Interviewer: Which surface of the target does the binder cover?

Designer: A helical patch and neighbouring loops on 7,8-dihydroneopterin aldolase from an Alphaproteobacteria bacterium, where hydrophobic side chains lie among acidic and polar ones. An 89-residue minibinder meets it with two helices. Every structure and outcome here is computed, with no measured affinity behind it.

Interviewer: The target sequence is: MAKSLPQTGRGQVLPTRSSRKIVVRNLVLPARVGVYRHEQSTPQQVRINLELAIKNPQGPLDDEINNVVSYEDTVLSVKEVLEQGHINLVETLAEMIVDLCFVDERVEGVRVGIEKLHAIPEAESVGVEIERFRSEH

The starting binder, our first template, is: MKVSKEKVFEAIDKFSKLFIKFLVLMMLKKIPNEEVIKAIKKGGKALLAGRRAKRNWDKLSDEEAAELYKDIKEEEKKIKKIMKKYFGQ

Predicted complex (target, then binder):
């Protein structure tokens, strides 16, 4: 007896497989971010956390770097976004990073956390976390 | 037709910076039309192809390197044209 998968009421098929994740944890970089005058003149330390959900490979990996999403390329892309100039909101920076990660069609989902490490003295950090999945229509 | 490693890497790096700037600007202006979406897809493929080529430079033939260089330069021109059209660069 074969067990069929349930269908959602939204006309979408429930996910039935796990995906691989590329993880970048606690990446600390100087960033020009924030709306206050002192934030615009001096970079501040931000902590970035990324998780990229990757669709399962269609064929063998063959132990080839070209067959996987590179976390080194992902970090490079983050650094290049930060080089674009001042960004007022950490939310905007997070959205930019999400969209950049989706440039690789193999990426099915992105979770980004960005925290200012020294913005509020009483807090260890403050920031935002967003999670986005690739849309179909 | 032979293109040096230095020239190809320079073109890839310049294109990467340009494309990321383009993507950031499109997000800030929220211009979701078919021309822009197509440019993002094609430019993204060029970006990833350039990064792959840098990682695997020793495996590229002279012809593959020249073709990549040509493709990167063409995508650079297309992105600059779109940016000028929508952002007046």
């Amino acid at each position: 007896m074969a067990k069929s998968l349930p269908q959602t009421g939204r006309g979408q098929v429930l996910p039935t497989r796990s995906s691989r994740k590329i993880v970048v944890r606690n990446l600390v970089l100087p960033a020009r971010v924030g709306v206050y005058r002192h934030e615009q003149s001096t970079p501040q330390q931000v902590r970035i956390n990324l998780e990229l959900a990757i669709k399962n490979p269609q064929g063998p990996l063959d132990d080839e770097i070209n067959n996987v999403v590179s976390y080194e390329d992902t970090v490079l892309s983050v650094k290049e976004v930060l080089e674009q100039g001042h960004i007022n909101l950490v939310e905007t920076l997070a959205e930019m990073i999400v969209d950049l990660c989706f440039v690789d069609e193999r990426v099915e989902g992105v979770r980004v956390g960005i925290e200012k490490l020294h913005a509020i003295p009483e807090a260890e950090s403050v920031g935002v976390e967003i999670e986005r999945f690739r849309s179909e229509h | 037709m032979k293109v040096s490693k230095e020239k190809v890497f320079e073109a890839i790096d310049k294109f990467s910076k340009l494309f990321i700037k383009f993507l950031v600007l499109m997000m800030l202006k929220k211009i979701p039309n078919e021309e822009v979406i197509k440019a993002i897809k094609k430019g993204g493929k060029a970006l990833l192809a350039g990064r792959r080529a840098k990682r695997n430079w020793d495996k590229l033939s002279d012809e593959e390197a020249a073709e990549l260089y040509k493709d990167i330069k063409e995508e650079e021109k297309k992105i600059k044209k779109i940016m000028k059209k929508y952002f007046g660069q």

The first candidate combines S16R and N56Q. What do they replace, and how does it fare?

Designer: Ser16, on the binder's first helix, hydrogen-bonds to target Glu80, and Asn56, on the second, to target Asn66. By the model, the candidate is more likely to bind, so it becomes the template. Arg16 forms a salt bridge with Glu80 and rests against target Leu76, while binder Arg51 loses its own bridge to Glu80. Gln56 keeps the hydrogen bond and adds packing. Either longer side chain could be responsible.

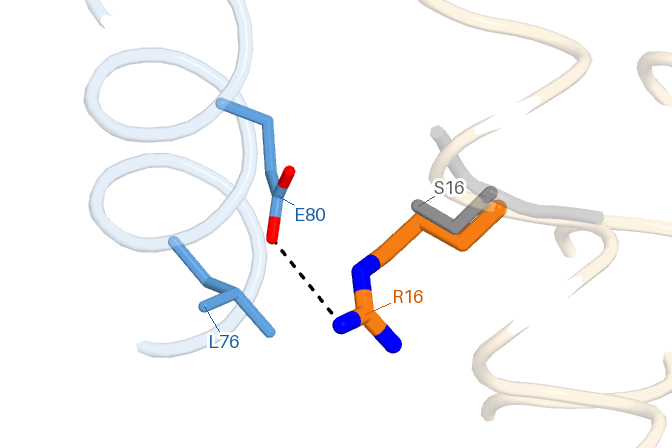
S16R beside target Leu76 and Glu80, with the old side chain gray, the new one orange and target residues blue. Only one of the repeated predictions is pictured each time, with dashes for its possible hydrogen bonds; the text follows the consensus of the predictions, so the two can differ.

Interviewer: What about K17F with R51Y?

Designer: Binder Lys17 only grazes target Glu80, while Arg51 lies against target Asp73 and hydrogen-bonds to Ser77. Binding becomes far less likely in the model, which finds no reliable placement for the binder. Removing two positive charges near an acidic surface is a plausible cause.

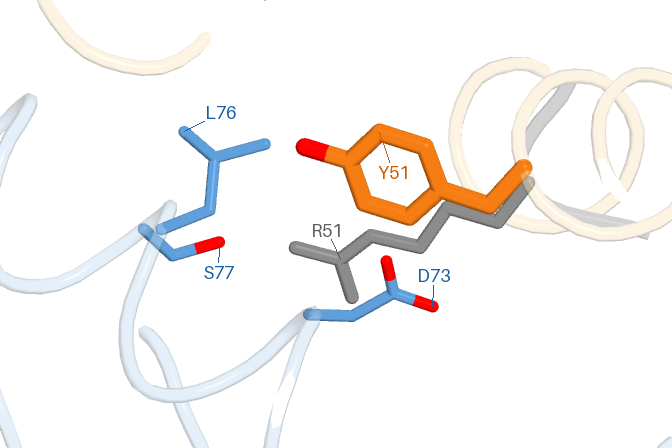
R51Y laid onto the template's pose, with target Asp73, Leu76 and Ser77.

Interviewer: And L47P with R55L, both on the second helix?

Designer: Leu47 brushes target Val103. Arg55 touches target Asn66, hydrogen-bonds to Ser70 and pairs with Asp73. This candidate is predicted to be less likely to bind. The binder shifts, Pro47 has no lasting contact, and Leu55 just reaches target Ile65. Proline may disturb the helix, and leucine cannot replace arginine's polar bonds.

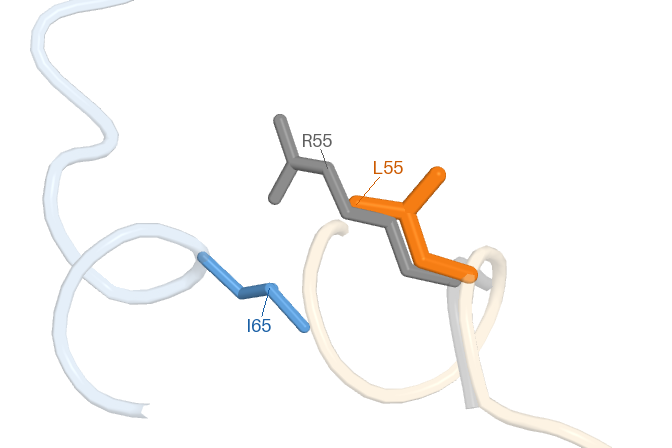
R55L near target Ile65, with the old binder laid onto the new pose.

Interviewer: What does L28W do alone?

Designer: Leu28, on the first helix, sits against target Met96. With tryptophan, the model finds binding less likely. Trp28 makes no stable contact with the target, which suggests that the large ring cannot settle where leucine fits.

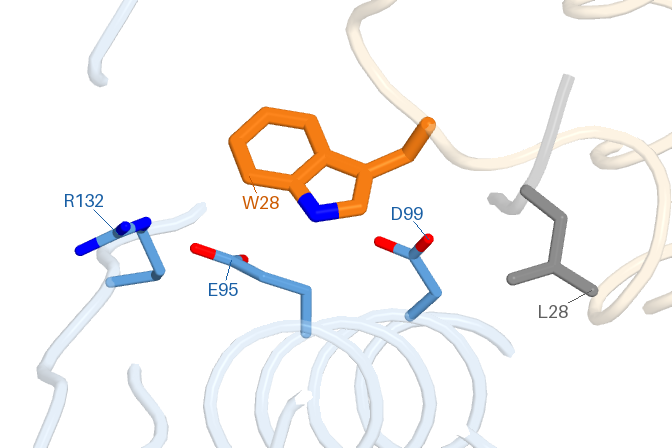
L28W with target Glu95, Asp99 and Arg132, the old binder laid onto the new pose.

Interviewer: And L48V?

Designer: Leu48, on the second helix, touches Asp104 in a target loop. The candidate is more likely to bind, by the model, and is the new template. Val48 touches the same residue, so the contacts don't explain the gain.

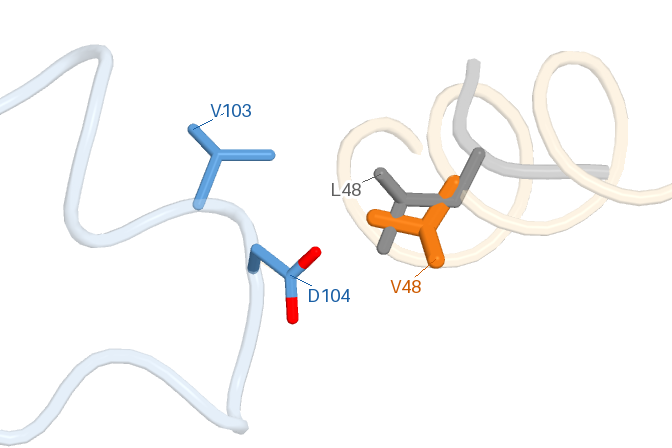
L48V beside target Val103 and Asp104.

Interviewer: E34K reverses a charge. What follows?

Designer: Glu34, also on the second helix, has no regular partner on the target. The predicted chance of binding stays about the same. Lys34 finds no partner either, so the charge is probably too distant to matter. The template stays.

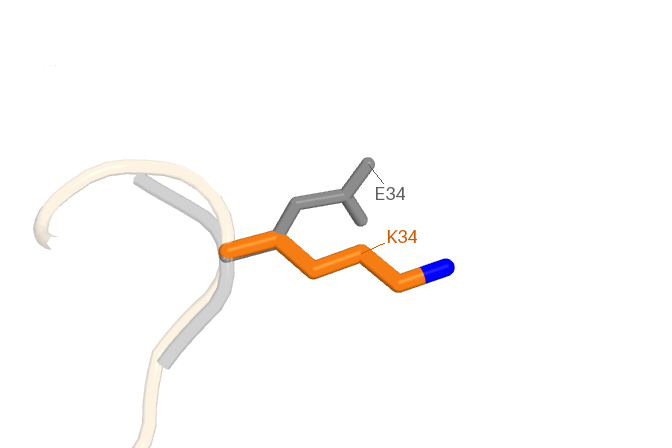
E34K, with no target residue close enough to draw.

Interviewer: How about K17R with K59E?

Designer: Binder Lys17 skims target Glu80, and Lys59 forms a salt bridge with target Glu64. The model sees binding as about equally likely, and neither mutation is kept. Arg17 remains a glancing contact and Glu59 loses the bridge, which therefore seems dispensable.

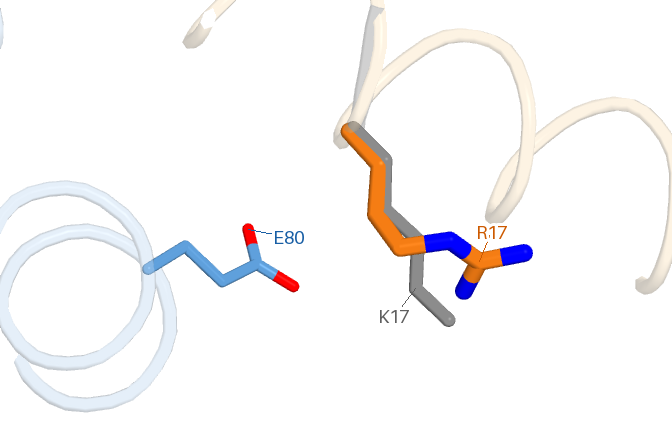
K17R beside target Glu80.

Interviewer: What happens with R51E and R55Y?

Designer: Both binder arginines meet target Asp73. Arg51 also hydrogen-bonds to target Ser77, and Arg55 bonds to Ser70 and touches Ile65. The candidate is far less likely to bind, by the model. Tyr55 keeps a bond to Ser70 but no salt bridge, Glu51 puts a negative charge beside Asp73, and binder Arg16 loses its bridge to Glu80. Repulsion probably replaces attraction here.

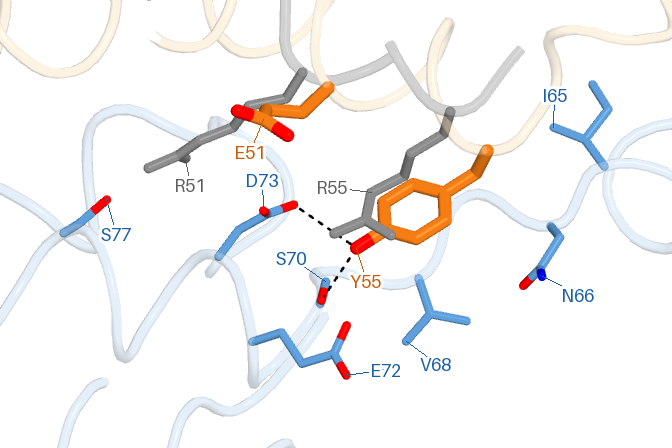
R55Y and R51E with target residues including Ser70, Asp73 and Ser77.

Interviewer: And L23F with R52Q?

Designer: Leu23, on the first helix, contacts target Leu100. Arg52, on the second, sits near target Arg106, another positive charge. The model makes this candidate far more likely to bind, and it takes over as template. Phe23 spreads across target Met96, Asp99 and Leu100, while Gln52 rests on target Asn67. Fuller hydrophobic coverage and relief of repulsion may both help, but their shares can't be separated.

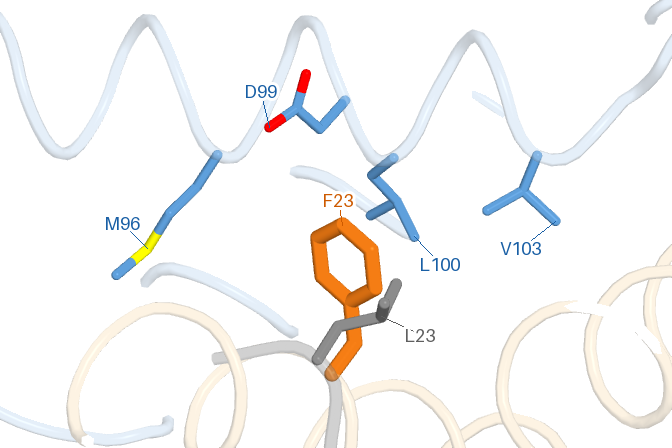
L23F with target Met96, Asp99, Leu100 and Val103.

Interviewer: From there, what do F23Q and R55N do?

Designer: Phe23 has the contacts just described, and binder Arg55 now lies on target Ser70 and hydrogen-bonds to the backbone of Val68. Predicted binding is far less likely. Gln23 retains only Leu100, and Asn55 hardly reaches target Ile65 and Asn66. The likely costs are lost nonpolar surface and lost reach.

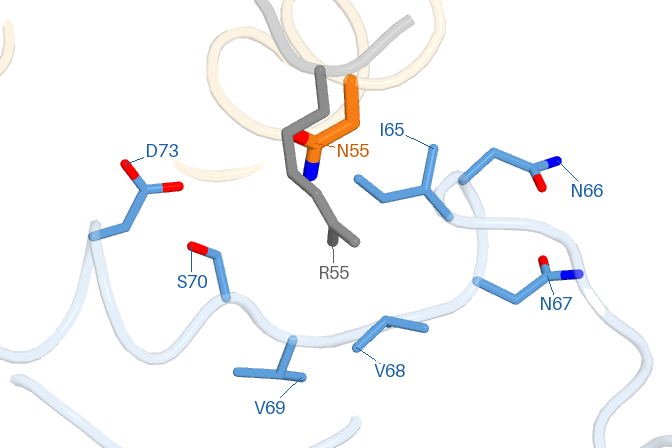
R55N with target residues including Ile65, Asn66, Val68 and Ser70.

Interviewer: What about G43A?

Designer: Gly43, in the second helix, makes no sustained target contact. The modelled likelihood of binding hardly moves, and the template stands. Ala43 makes none either. Alanine generally suits helices better than glycine, but no benefit shows here.

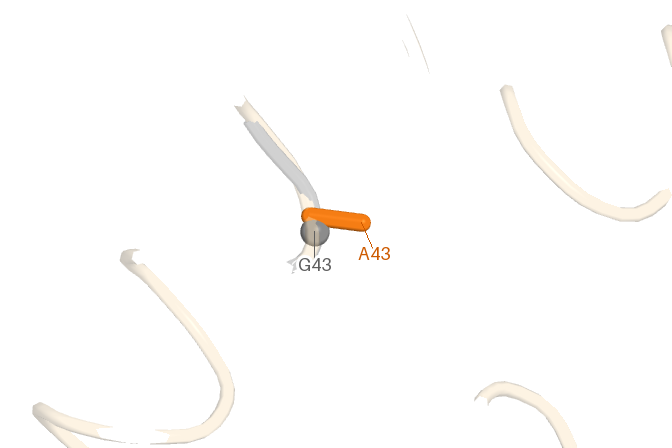
G43A, with no target residue near enough to show.

Interviewer: And I20Q?

Designer: Ile20, on the first helix, nestles against target Ser77, Glu80 and Val81. This single mutation leaves the design far less likely to bind, by the model. Gln20 hydrogen-bonds to Ser77 and touches Glu80 and Leu100, but loses Val81. The new bond probably fails to repay the cost of burying a polar amide in place of a hydrophobic side chain.

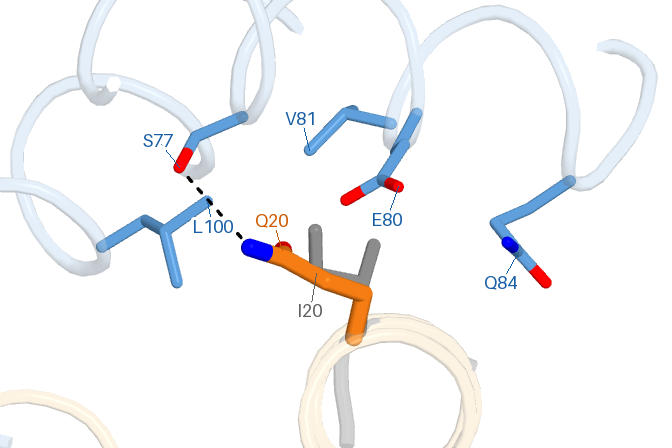
I20Q among target Ser77, Glu80, Val81, Gln84 and Leu100.

Interviewer: How does I12V with R16S fare?

Designer: Binder Ile12 has no lasting target contact, while Arg16 leans on target Leu76 and bridges to Glu80. Binding is predicted to be about as likely as before, so the template is unchanged. Val12 stays off the interface, and Ser16 hydrogen-bonds to Glu80. New salt bridges, from binder Arg51 to Glu80 and binder Lys45 to target Glu105, may compensate.

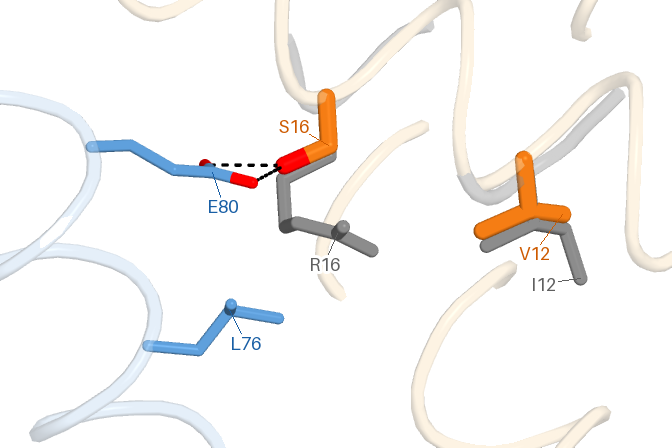
R16S and I12V, with target Leu76 and Glu80.

Interviewer: What of F19G with K59R?

Designer: Phe19, on the first helix, covers target Val103, and binder Lys59 now just brushes target Asn66. The model judges the candidate far less likely to bind. Neither new residue holds a target contact. Glycine removes the ring and may loosen the helix, making it the likelier cause, though it isn't tested alone.

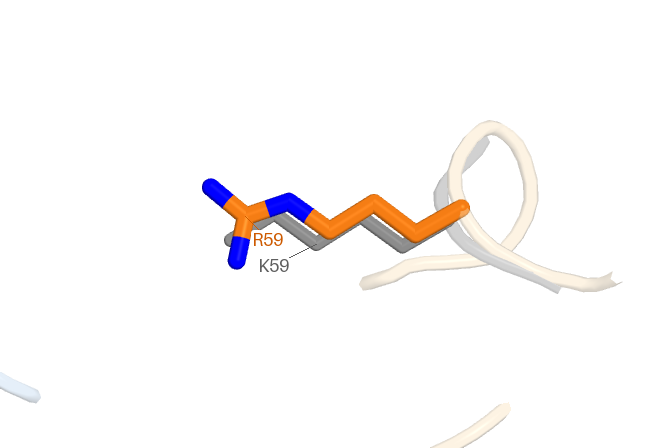
K59R, with the old binder laid onto the new pose and no target residue close enough to draw.

Interviewer: R16S appears again, with F9K. What is the result?

Designer: Binder Phe9 has no steady partner on the target, and Arg16 meets target Leu76 and Glu80. This pair is less likely to bind, by the model. Ser16 again bonds to Glu80, and Lys9 stays off the target. Since R16S is tolerated alongside I12V, suspicion falls on F9K. The contacts don't explain it, but Phe9 might support the binder's own fold.

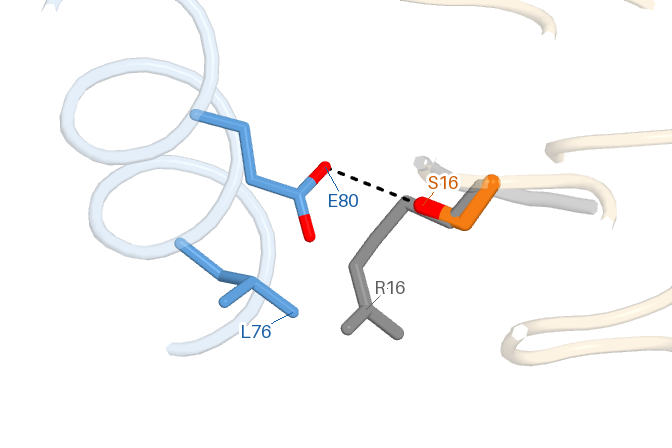
R16S beside target Leu76 and Glu80.

Interviewer: And F23L with V24F, which moves the ring along by one position?

Designer: Binder Phe23 spans target Met96, Asp99 and Leu100, and Val24 touches target Val81, Gln84 and Met96. Binding comes out less likely in the prediction. Leu23 keeps only Leu100, while Phe24 trades Val81 for target Gly85 and Ile87. A ring at 24 apparently doesn't substitute for one at 23.

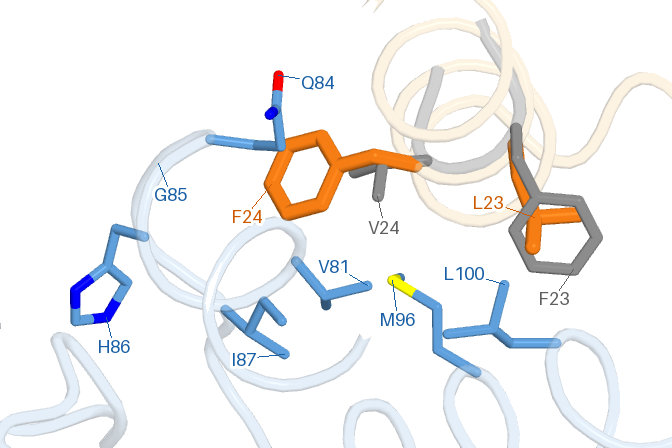
V24F and F23L with target residues including Val81, Gly85, Ile87, Met96 and Leu100.

Interviewer: What do F23D and V48R give?

Designer: They replace the ring over target Met96, Asp99 and Leu100, and the valine against target Asp104. By the model, binding is far less likely. Asp23 sits near the like-charged Asp99. Arg48 gains a salt bridge to Asp104 but also presses against target Arg106. Lost packing and repulsion probably outweigh that bridge.

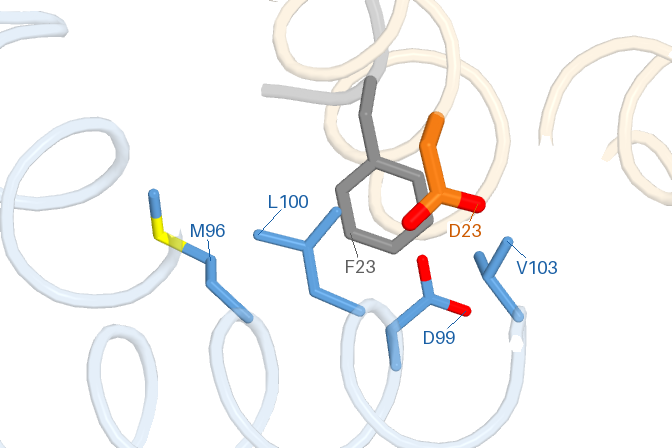
F23D with target Met96, Asp99, Leu100 and Val103.

Interviewer: How about F19M with Q56Y?

Designer: Binder Phe19 rests on target Val103, and Gln56 touches and hydrogen-bonds to target Asn66. The candidate is predicted to be far less likely to bind. Met19 holds no contact, and Tyr56 bonds to the backbone of target Ile65 instead. A flexible chain may be a poor substitute for the ring, although losing Asn66 could matter too.

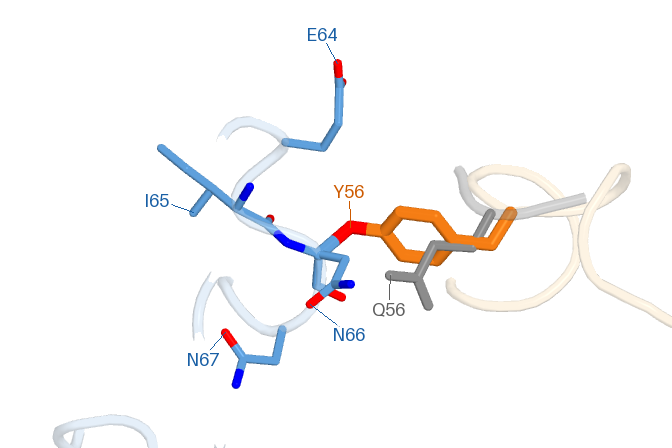
Q56Y with target Glu64, Ile65, Asn66 and Asn67.

Interviewer: And F23Y with R55Q?

Designer: Binder Phe23 covers target Met96, Asp99 and Leu100, and Arg55 meets target Ser70 and the Val68 backbone. The model puts binding as far less likely. Tyr23 hydrogen-bonds to Asp99 but loses Met96, and Gln55 keeps the backbone bond but loses Ser70. The hydroxyl may displace the ring, or the missing positive charge may be the cost.

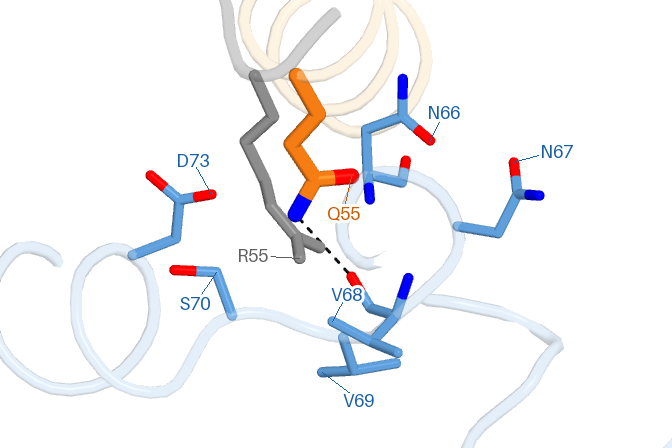
R55Q with target residues including Val68, Ser70 and Asp73.

Interviewer: Which design is best overall?

Designer: The template carrying S16R, L23F, L48V, R52Q and N56Q. Its interface is confidently predicted, and by the model it is far more likely to bind than the start.

Its sequence is: MKVSKEKVFEAIDKFRKLFIKFFVLMMLKKIPNEEVIKAIKKGGKALVAGRQAKRQWDKLSDEEAAELYKDIKEEEKKIKKIMKKYFGQ

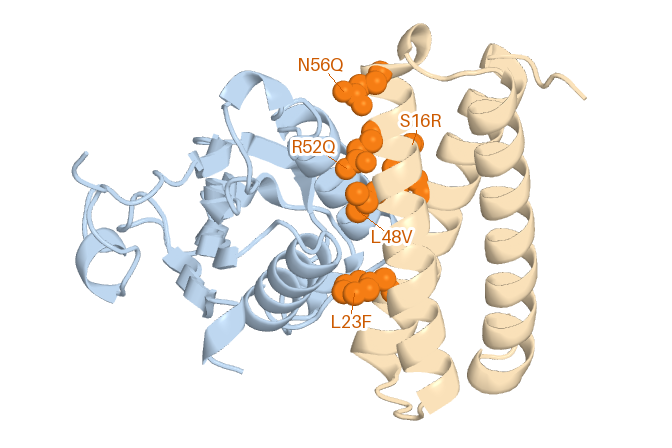
The final complex, with the target pale blue, the binder pale orange and side chains that differ from the start as orange spheres.

Interviewer: So what does this target want from a binder?

Designer: The predictions favor a hydrophobic face on the first helix: Phe19 on target Val103, Ile20 and Val24 by Val81, Phe23 across Met96 and Leu100, and Leu28 on Met96. The evidence is cleanest for Ile20 and Leu28, each mutated alone. Position 16 can meet target Glu80 with arginine or serine.

On the second helix they favor arginines at 51 and 55, near target Asp73 and Ser70, a compact valine at 48, and neutral glutamines at 52 and 56 against target Asn67 and Asn66. Apart from the valine, those preferences rest on paired mutations.

They disfavor polar side chains at binder positions 20 and 23, tryptophan at 28, acids facing target Asp73 or Asp99, and positive charges beside target Arg106. In these predictions, a new hydrogen bond or salt bridge does not rescue a candidate that gives up hydrophobic fit.